The target is a toxin from Actinomycetes, or possibly one domain of it.

Target sequence: MAIEYTESAAKHGLTQPEATHVMLNYRWKVEKFGEPRLPGLPAPDLYIGASPSGQMLEVMSYRQEPRDLVIFHVMPLRTKIRNQALDELERRSNQQ

Starting binder sequence: MPKETPKELIKTFGYDALYNAADQIAEDEGDEEILDIVITFVSGLTDEQAIRVLRRLVDNGDMSEEAFEEYAA

Predicted structure:
């Protein structure tokens, strides 16, 4: 699997290892948390969790060929995003 | 008159360009709403929001000033 850490992901001074740590050790994950970035790509997923230093981050990524994983958004967790994620997870749970 | 609305035109640009423009708006103007839409449902931009993004795309060299004038009128 190849990982692309885009310019947009790096814009807030956070690193690929920090983002991948959150993706592997997330506290919350919302699959398909938005529309596909381009026609034919899968919808992106949102991951929320602590970095190795304990900083809470929000990370967004999607999978594509020929690149297996594209991480395009990484920044310190914003309360608005956490609330949207939790509301969405609750909404999906209620539809079961 | 342009054939496309501003929010339709936005979809023709590369994602990194849109993200950078939206993030600049958040940093410079304190308005994170456009960034939040770009990372989730870019089709949710209003035409007014899209015009603000297009202005940044021009400033960043992703769109010509001449093309923008058709939408800013």
């Amino acid at each position: 699997m190849a990982i692309e850490y885009t310019e947009s992901a790096a814009k807030h001074g956070l690193t690929q290892p920090e983002a991948t740590h959150v993706m592997l050790n997330y506290r919350w994950k919302v699959e398909k948390f938005g529309e596909p970035r381009l026609p034919g790509l899968p919808a992106p997923d949102l991951y929320i969790g602590a970095s190795p230093s304990g900083q809470m981050l929000e990370v967004m990524s999607y999978r594509q060929e020929p690149r297996d994983l594209v991480i395009f958004h990484v920044m310190p967790l914003r309360t608005k995003i956490r609330n949207q994620a939790l509301d969405e997870l609750e909404r999906r749970s209620n539809q079961q | 008159m342009p054939k496309e609305t501003p929010k339709e035109l936005i979809k023709t640009f590369g994602y990194d360009a849109l993200y950078n423009a939206a993030d600049q708006i958040a940093e410079d103007e304190g308005d994170e709403e456009i960034l939040d839409i770009v990372i989730t449902f870019v089709s949710g931009l209003t035409d007014e929001q899209a015009i603000r993004v297009l202005r940044r795309l021009v400033d960043n060299g992703d769109m010509s000033e001449e093309a923008f004038e058709e939408y800013a009128a």

All structures are computed rather than measured, as is every judgment of whether a substitution strengthens, weakens or preserves binding.

## Round 1: position 39

I39->T leaves a weaker predicted binder. In the baseline, the starting design, I39 in helix 3 lies against target M60 and H73, and its backbone hydrogen-bonds to target R37. The variant cannot be placed reliably, but the smaller, more polar threonine probably fits this surface less well.

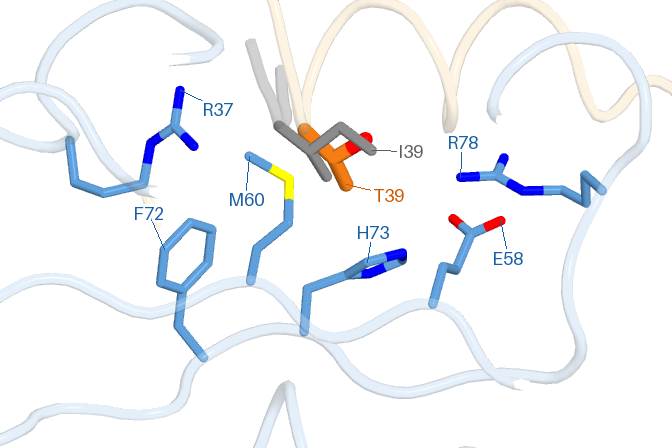
I39->T near target R37, M60 and H73, with the old side chain gray, the new one orange and target residues blue. Here and below, any dashes link polar atoms that lie close in one sampled model; the description keeps to bonds found in a majority of the models.

## Round 2: positions 16 and 39

D16->N/I39->L is predicted to weaken binding. Asparagine removes the charge from D16, a helix 2 residue hydrogen-bonded to target S8, while leucine alters the shape presented to target M60 and H73. The resulting pose is uncertain, and neither substitution can be singled out.

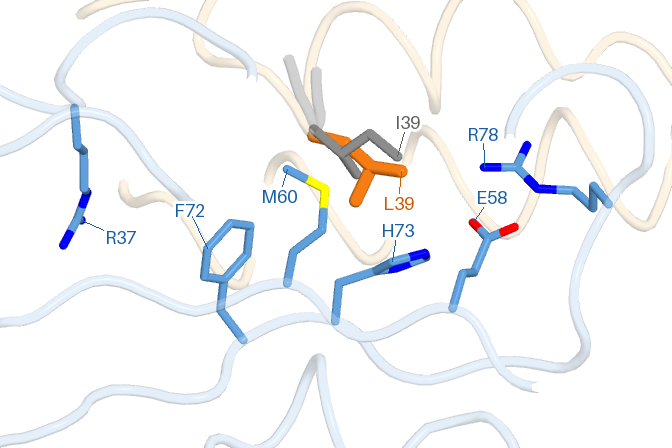
I39->L near target R37, M60 and H73.

## Round 3: position 35

Under L35->V, modelled binding to the target is worse, with no dependable pose. L35 in helix 3 only grazes target R78, so its contacts explain little. Valine, being β-branched, may suit the helix less well.

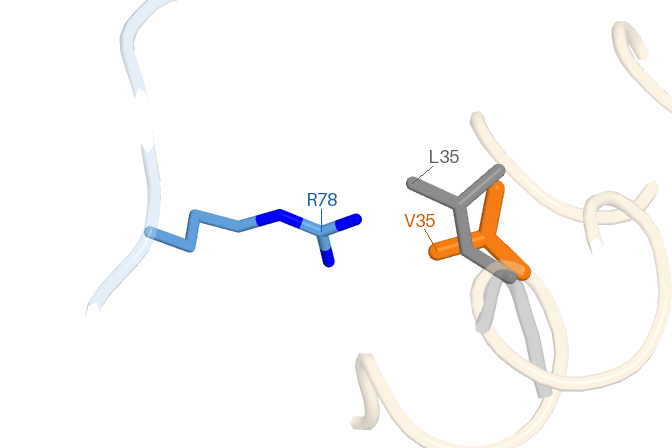
L35->V beside target R78.

## Round 4: position 35

L35->N leaves a much weaker predicted binder, again without a trustworthy pose. Asparagine and valine are both poorer helix formers than leucine, and asparagine is also polar. L35 may therefore matter more for supporting helix 3 than for touching the target.

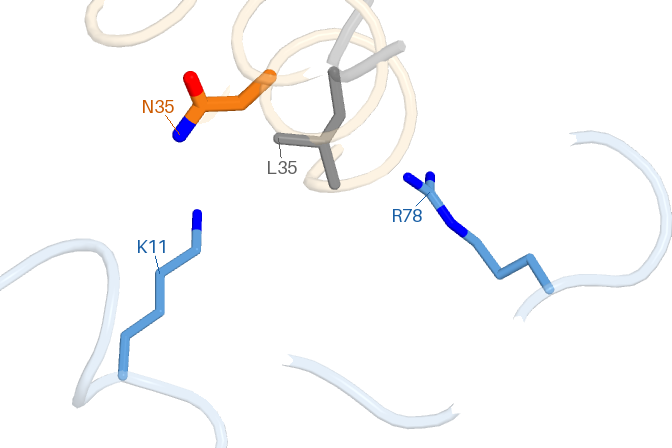
L35->N with target K11 and R78.

## Round 5: positions 33 and 38

E33->R/V38->A weakens computed binding and leaves the pose unresolved. In helix 3, E33 sits at the margin of target K80, and the V38 backbone hydrogen-bonds to target R37. Arginine could repel the lysine, and alanine could loosen local packing, but their effects are not separated.

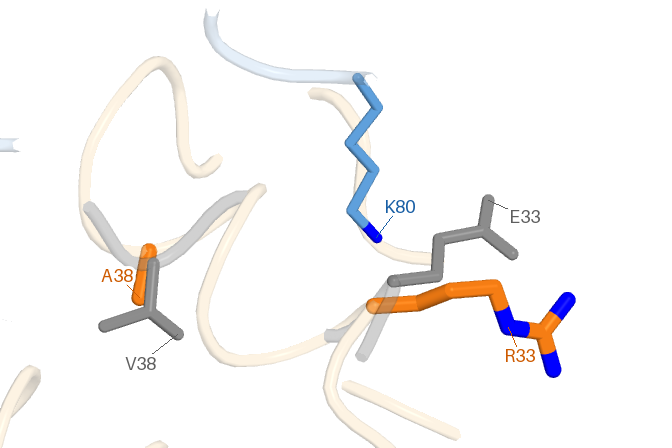
E33->R/V38->A, with target K80 drawn.

## Round 6: position 40

Under T40->V, predicted binding is worse. T40 in helix 3 rests on target F33 and makes backbone hydrogen bonds to target E35 and R37. Valine is similar in size, and without a reliable model of the complex the contacts do not explain the decline.

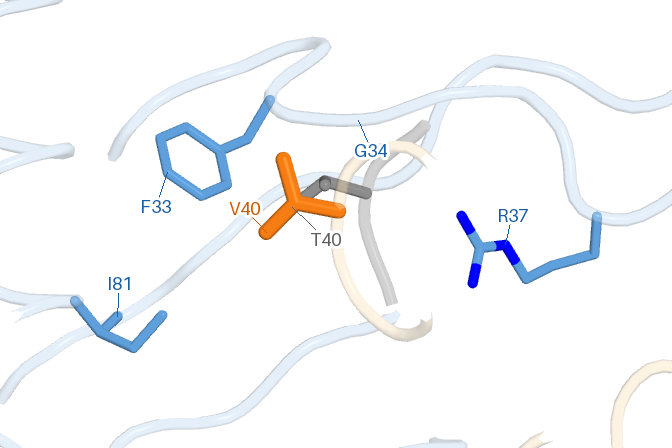
T40->V near target F33, R37 and I81.

## Round 7: position 40

T40->F leaves a much stronger predicted binder and becomes the baseline. F40 keeps the contact with target F33 and the backbone bond to target E35, gives up the bond to target R37, and extends to target M60 and I81. The ring appears to fill a hydrophobic patch that threonine and valine are too short to span. Binder I39 loses its contact with M60, while binder D16 gains packing on target E7 and a hydrogen bond to the backbone of target S8.

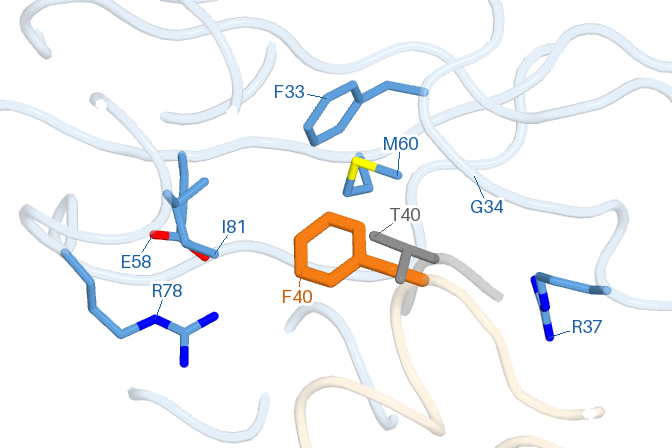
T40->F among target F33, M60 and I81.

## Round 8: position 41

F41->I is predicted to weaken binding. F41, in the loop after helix 3, lies against target E35, which isoleucine hardly reaches. The lost packing may account for the decline.

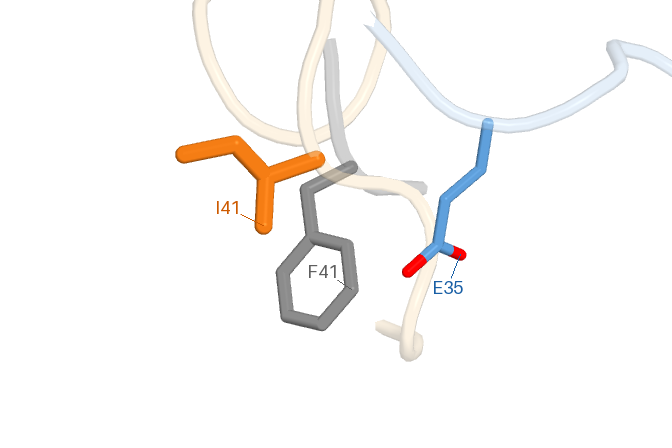
F41->I beside target E35.

## Round 9: positions 19 and 40

Under Y19->D/F40->L, modelled binding is far worse, and no pose is well supported. Y19 in helix 2 nestles among target S8, K11, H12 and H73 and hydrogen-bonds to H73, while F40 covers target F33, M60 and I81. Both aromatic rings are removed at once, so the loss cannot be apportioned.

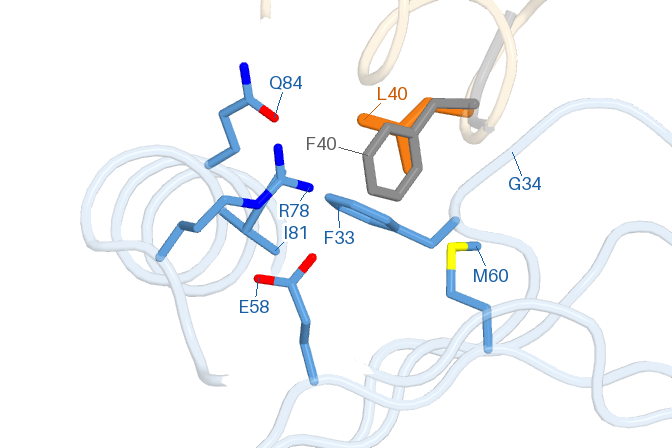
F40->L among target F33, M60 and I81.

## Round 10: position 42

V42->T leaves a stronger predicted binder and is carried forward. The backbone of loop residue V42 hydrogen-bonds to target E35, whereas T42 has no persistent target contact, and binder S43 also loses its bonds to E35. However, binder I10 and K11 in helix 1 now meet target L38, and binder Y15 meets target S8. The benefit thus seems indirect, perhaps arising from a shift in how the binder sits.

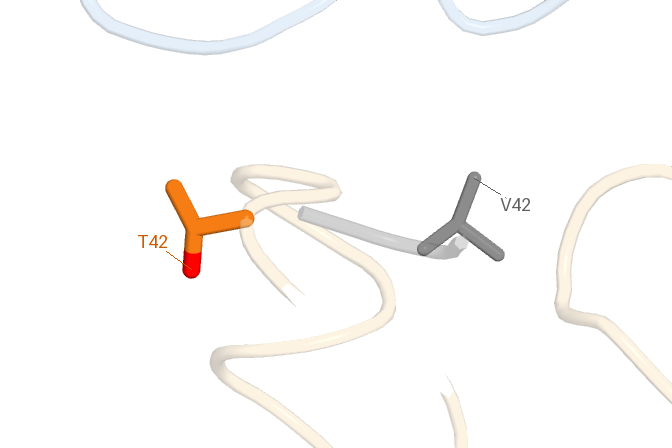
V42->T, with the old binder laid onto the new pose and no target residue close enough to draw.

## Round 11: position 41

F41->I, now alongside T42, weakens computed binding. Both side chains lie against target E35 and R37, but the variant loses the contacts of binder I10 and K11 with target L38, and of binder Y15 with target S8. This suggests that the loop influences packing elsewhere in the interface.

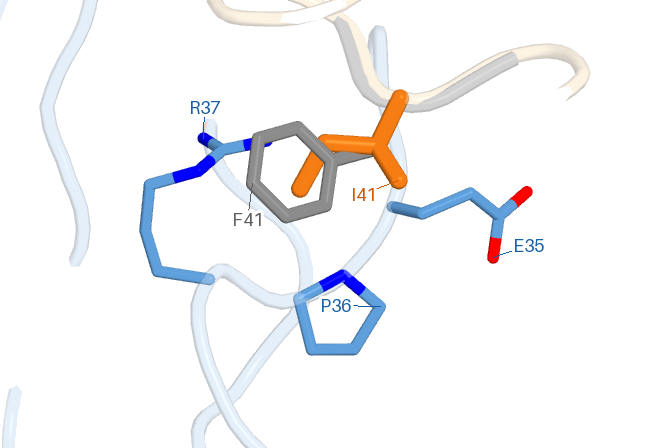
F41->I near target E35, P36 and R37.

## Round 12: position 23

Under D23->S, predicted binding is worse. D23 in helix 2 touches target K11 and H12, forming a salt bridge with the lysine and a hydrogen bond with the histidine. The short, neutral serine retains only the packing on target K11, so the lost charge pair is a likely cause. Binder Y19 picks up a hydrogen bond to H12, but binder N20 no longer packs against target K11, nor binder K11 against target L38.

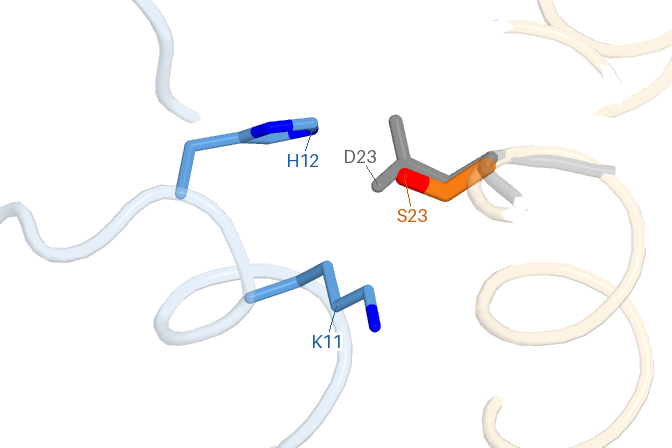
D23->S facing target K11 and H12.

## Round 13: positions 19 and 32

Y19->I/E32->K leaves a much weaker predicted binder whose placement is uncertain. Isoleucine lacks the ring and hydroxyl that Y19 offers target H73. Lysine reverses the charge of E32 in helix 3, which forms salt bridges with target R78 and K80. Either change could be damaging.

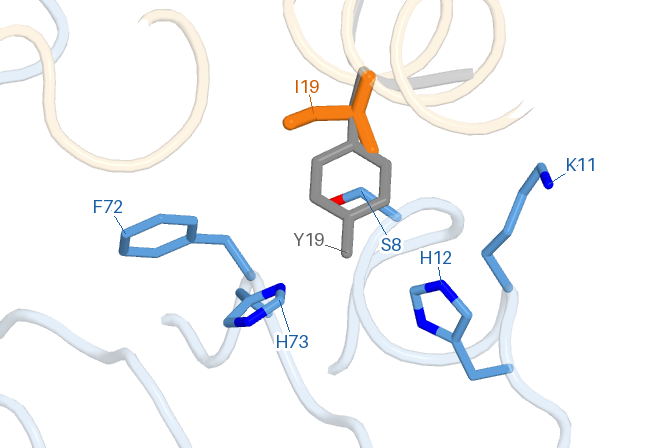
Y19->I near target S8, K11, H12 and H73, with the variant laid onto the earlier design's pose.

## Round 14: positions 16 and 39

D16->Q/I39->H is predicted to weaken binding greatly, and yields no credible pose. Glutamine would relieve the like-charge proximity of D16 to target E7, but its extra length may disrupt the hydrogen bonds to target S8. Histidine replaces the aliphatic contact of I39 against target H73 with a polar ring. Their separate contributions are unknown.

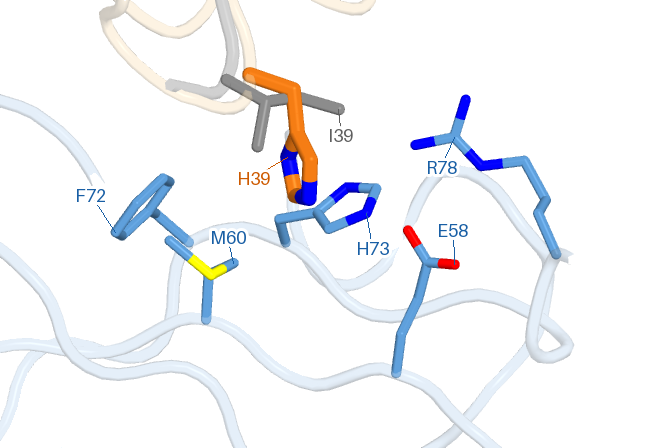
I39->H near target M60, F72 and H73, with the variant laid onto the earlier design's pose.

## Round 15: positions 41 and 43

Under F41->I/S43->K, modelled binding is better, and the pair enters the baseline. I41 lies against target E35 and R37 as F41 does, and neither S43 nor K43 holds a lasting target contact. Elsewhere, binder K11 gains packing on target P39, and binder Y15 and the V38 backbone gain hydrogen bonds to target R37. Since F41->I alone is unfavorable on the same baseline, K43 appears to make the difference, perhaps by reshaping the loop, although it is not tested without I41.

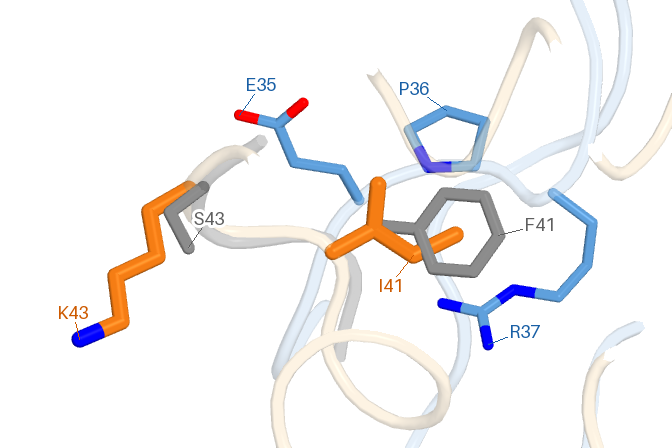
F41->I/S43->K near target E35, P36 and R37.

## Round 16: position 19

Y19->F leaves a much weaker predicted binder, with no reliable pose. Phenylalanine keeps the ring that sits among target S8, K11, H12 and H73 and lacks only the hydroxyl. The hydrogen bond to H73 therefore seems central to this site.

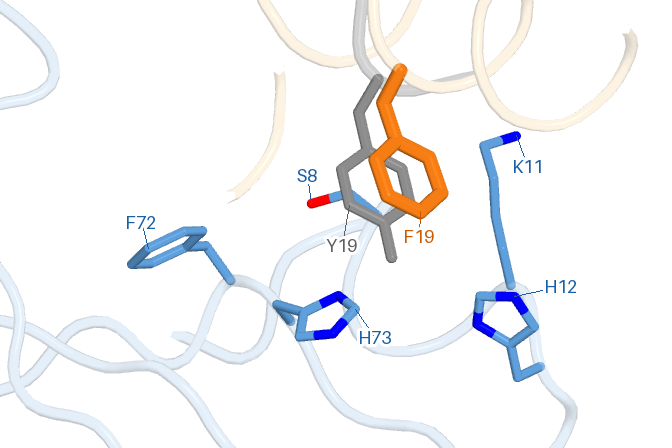
Y19->F among target S8, K11, H12 and H73.

## Round 17: position 32

E32->D has essentially no effect on predicted binding, and the baseline keeps E32. The shorter aspartate preserves the salt bridges to target R78 and K80, although it no longer packs against K80, and binder K11 loses contact with target P39. Charge appears to matter more than length here.

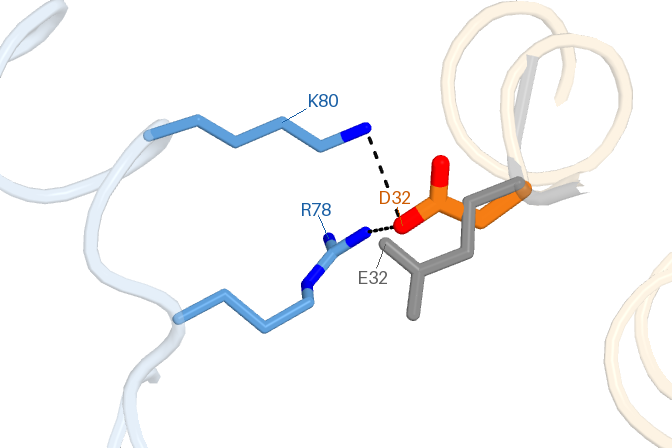
E32->D facing target R78 and K80.

## Round 18: position 19

Under Y19->Q, computed binding is far worse and the pose is undetermined. Glutamine can form hydrogen bonds, but lacks the reach and flat surface that tyrosine brings to target S8, K11, H12 and H73. Together with Y19->F, this suggests that the site needs both ring and hydroxyl.

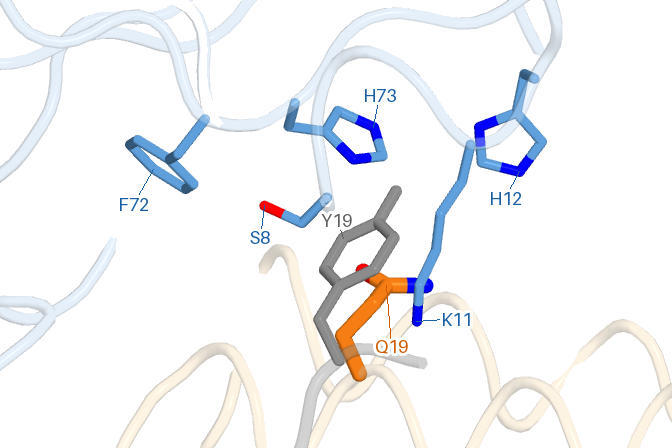
Y19->Q among target S8, K11, H12 and H73.

## Final design and target preferences

The best design is that of round 15, carrying T40->F/F41->I/V42->T/S43->K. It is predicted to bind much better than the starting design, with a confidently modelled interface.

Final binder sequence: MPKETPKELIKTFGYDALYNAADQIAEDEGDEEILDIVIFITKGLTDEQAIRVLRRLVDNGDMSEEAFEEYAA

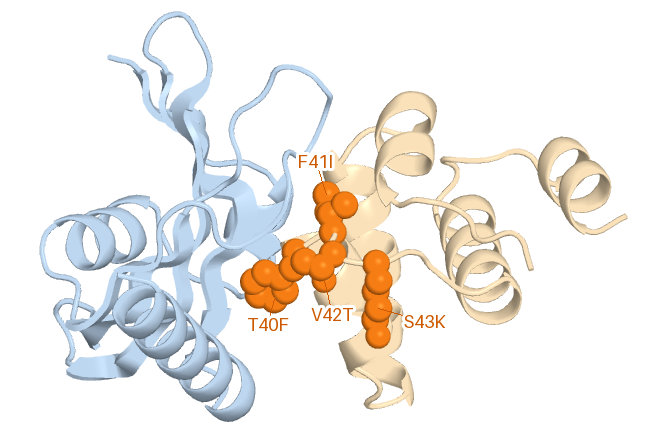
The final complex, with the target pale blue, the binder pale orange and side chains that differ from the start as orange spheres.

The predictions favor aromatic anchors on the binder: tyrosine at 19, hydrogen-bonded to target H73, and phenylalanine at 40, covering target F33, M60 and I81. Isoleucine is preferred at 39, against target H73, and leucine at 35, probably for helix support.

Acidic binder residues suit the target's basic surface. D23 and E27 pair with target K11, while D36 and either glutamate or aspartate at 32 pair with target R78 and K80. Binder D16 hydrogen-bonds to target S8. The target loop from E35 to P39 is held by backbone hydrogen bonds from binder residues 38 to 40, a salt bridge from binder K7, and packing from binder I10, K11, Y15 and I41. T42 and K43 seem to help indirectly, and I41 is favored only in company with K43.

The models argue against replacing Y19, even with phenylalanine, against small side chains at 40, and against polar ones at 35 or 39. They also disfavor removing the acid that faces target K11 and, less certainly, placing positive charge near target R78 and K80.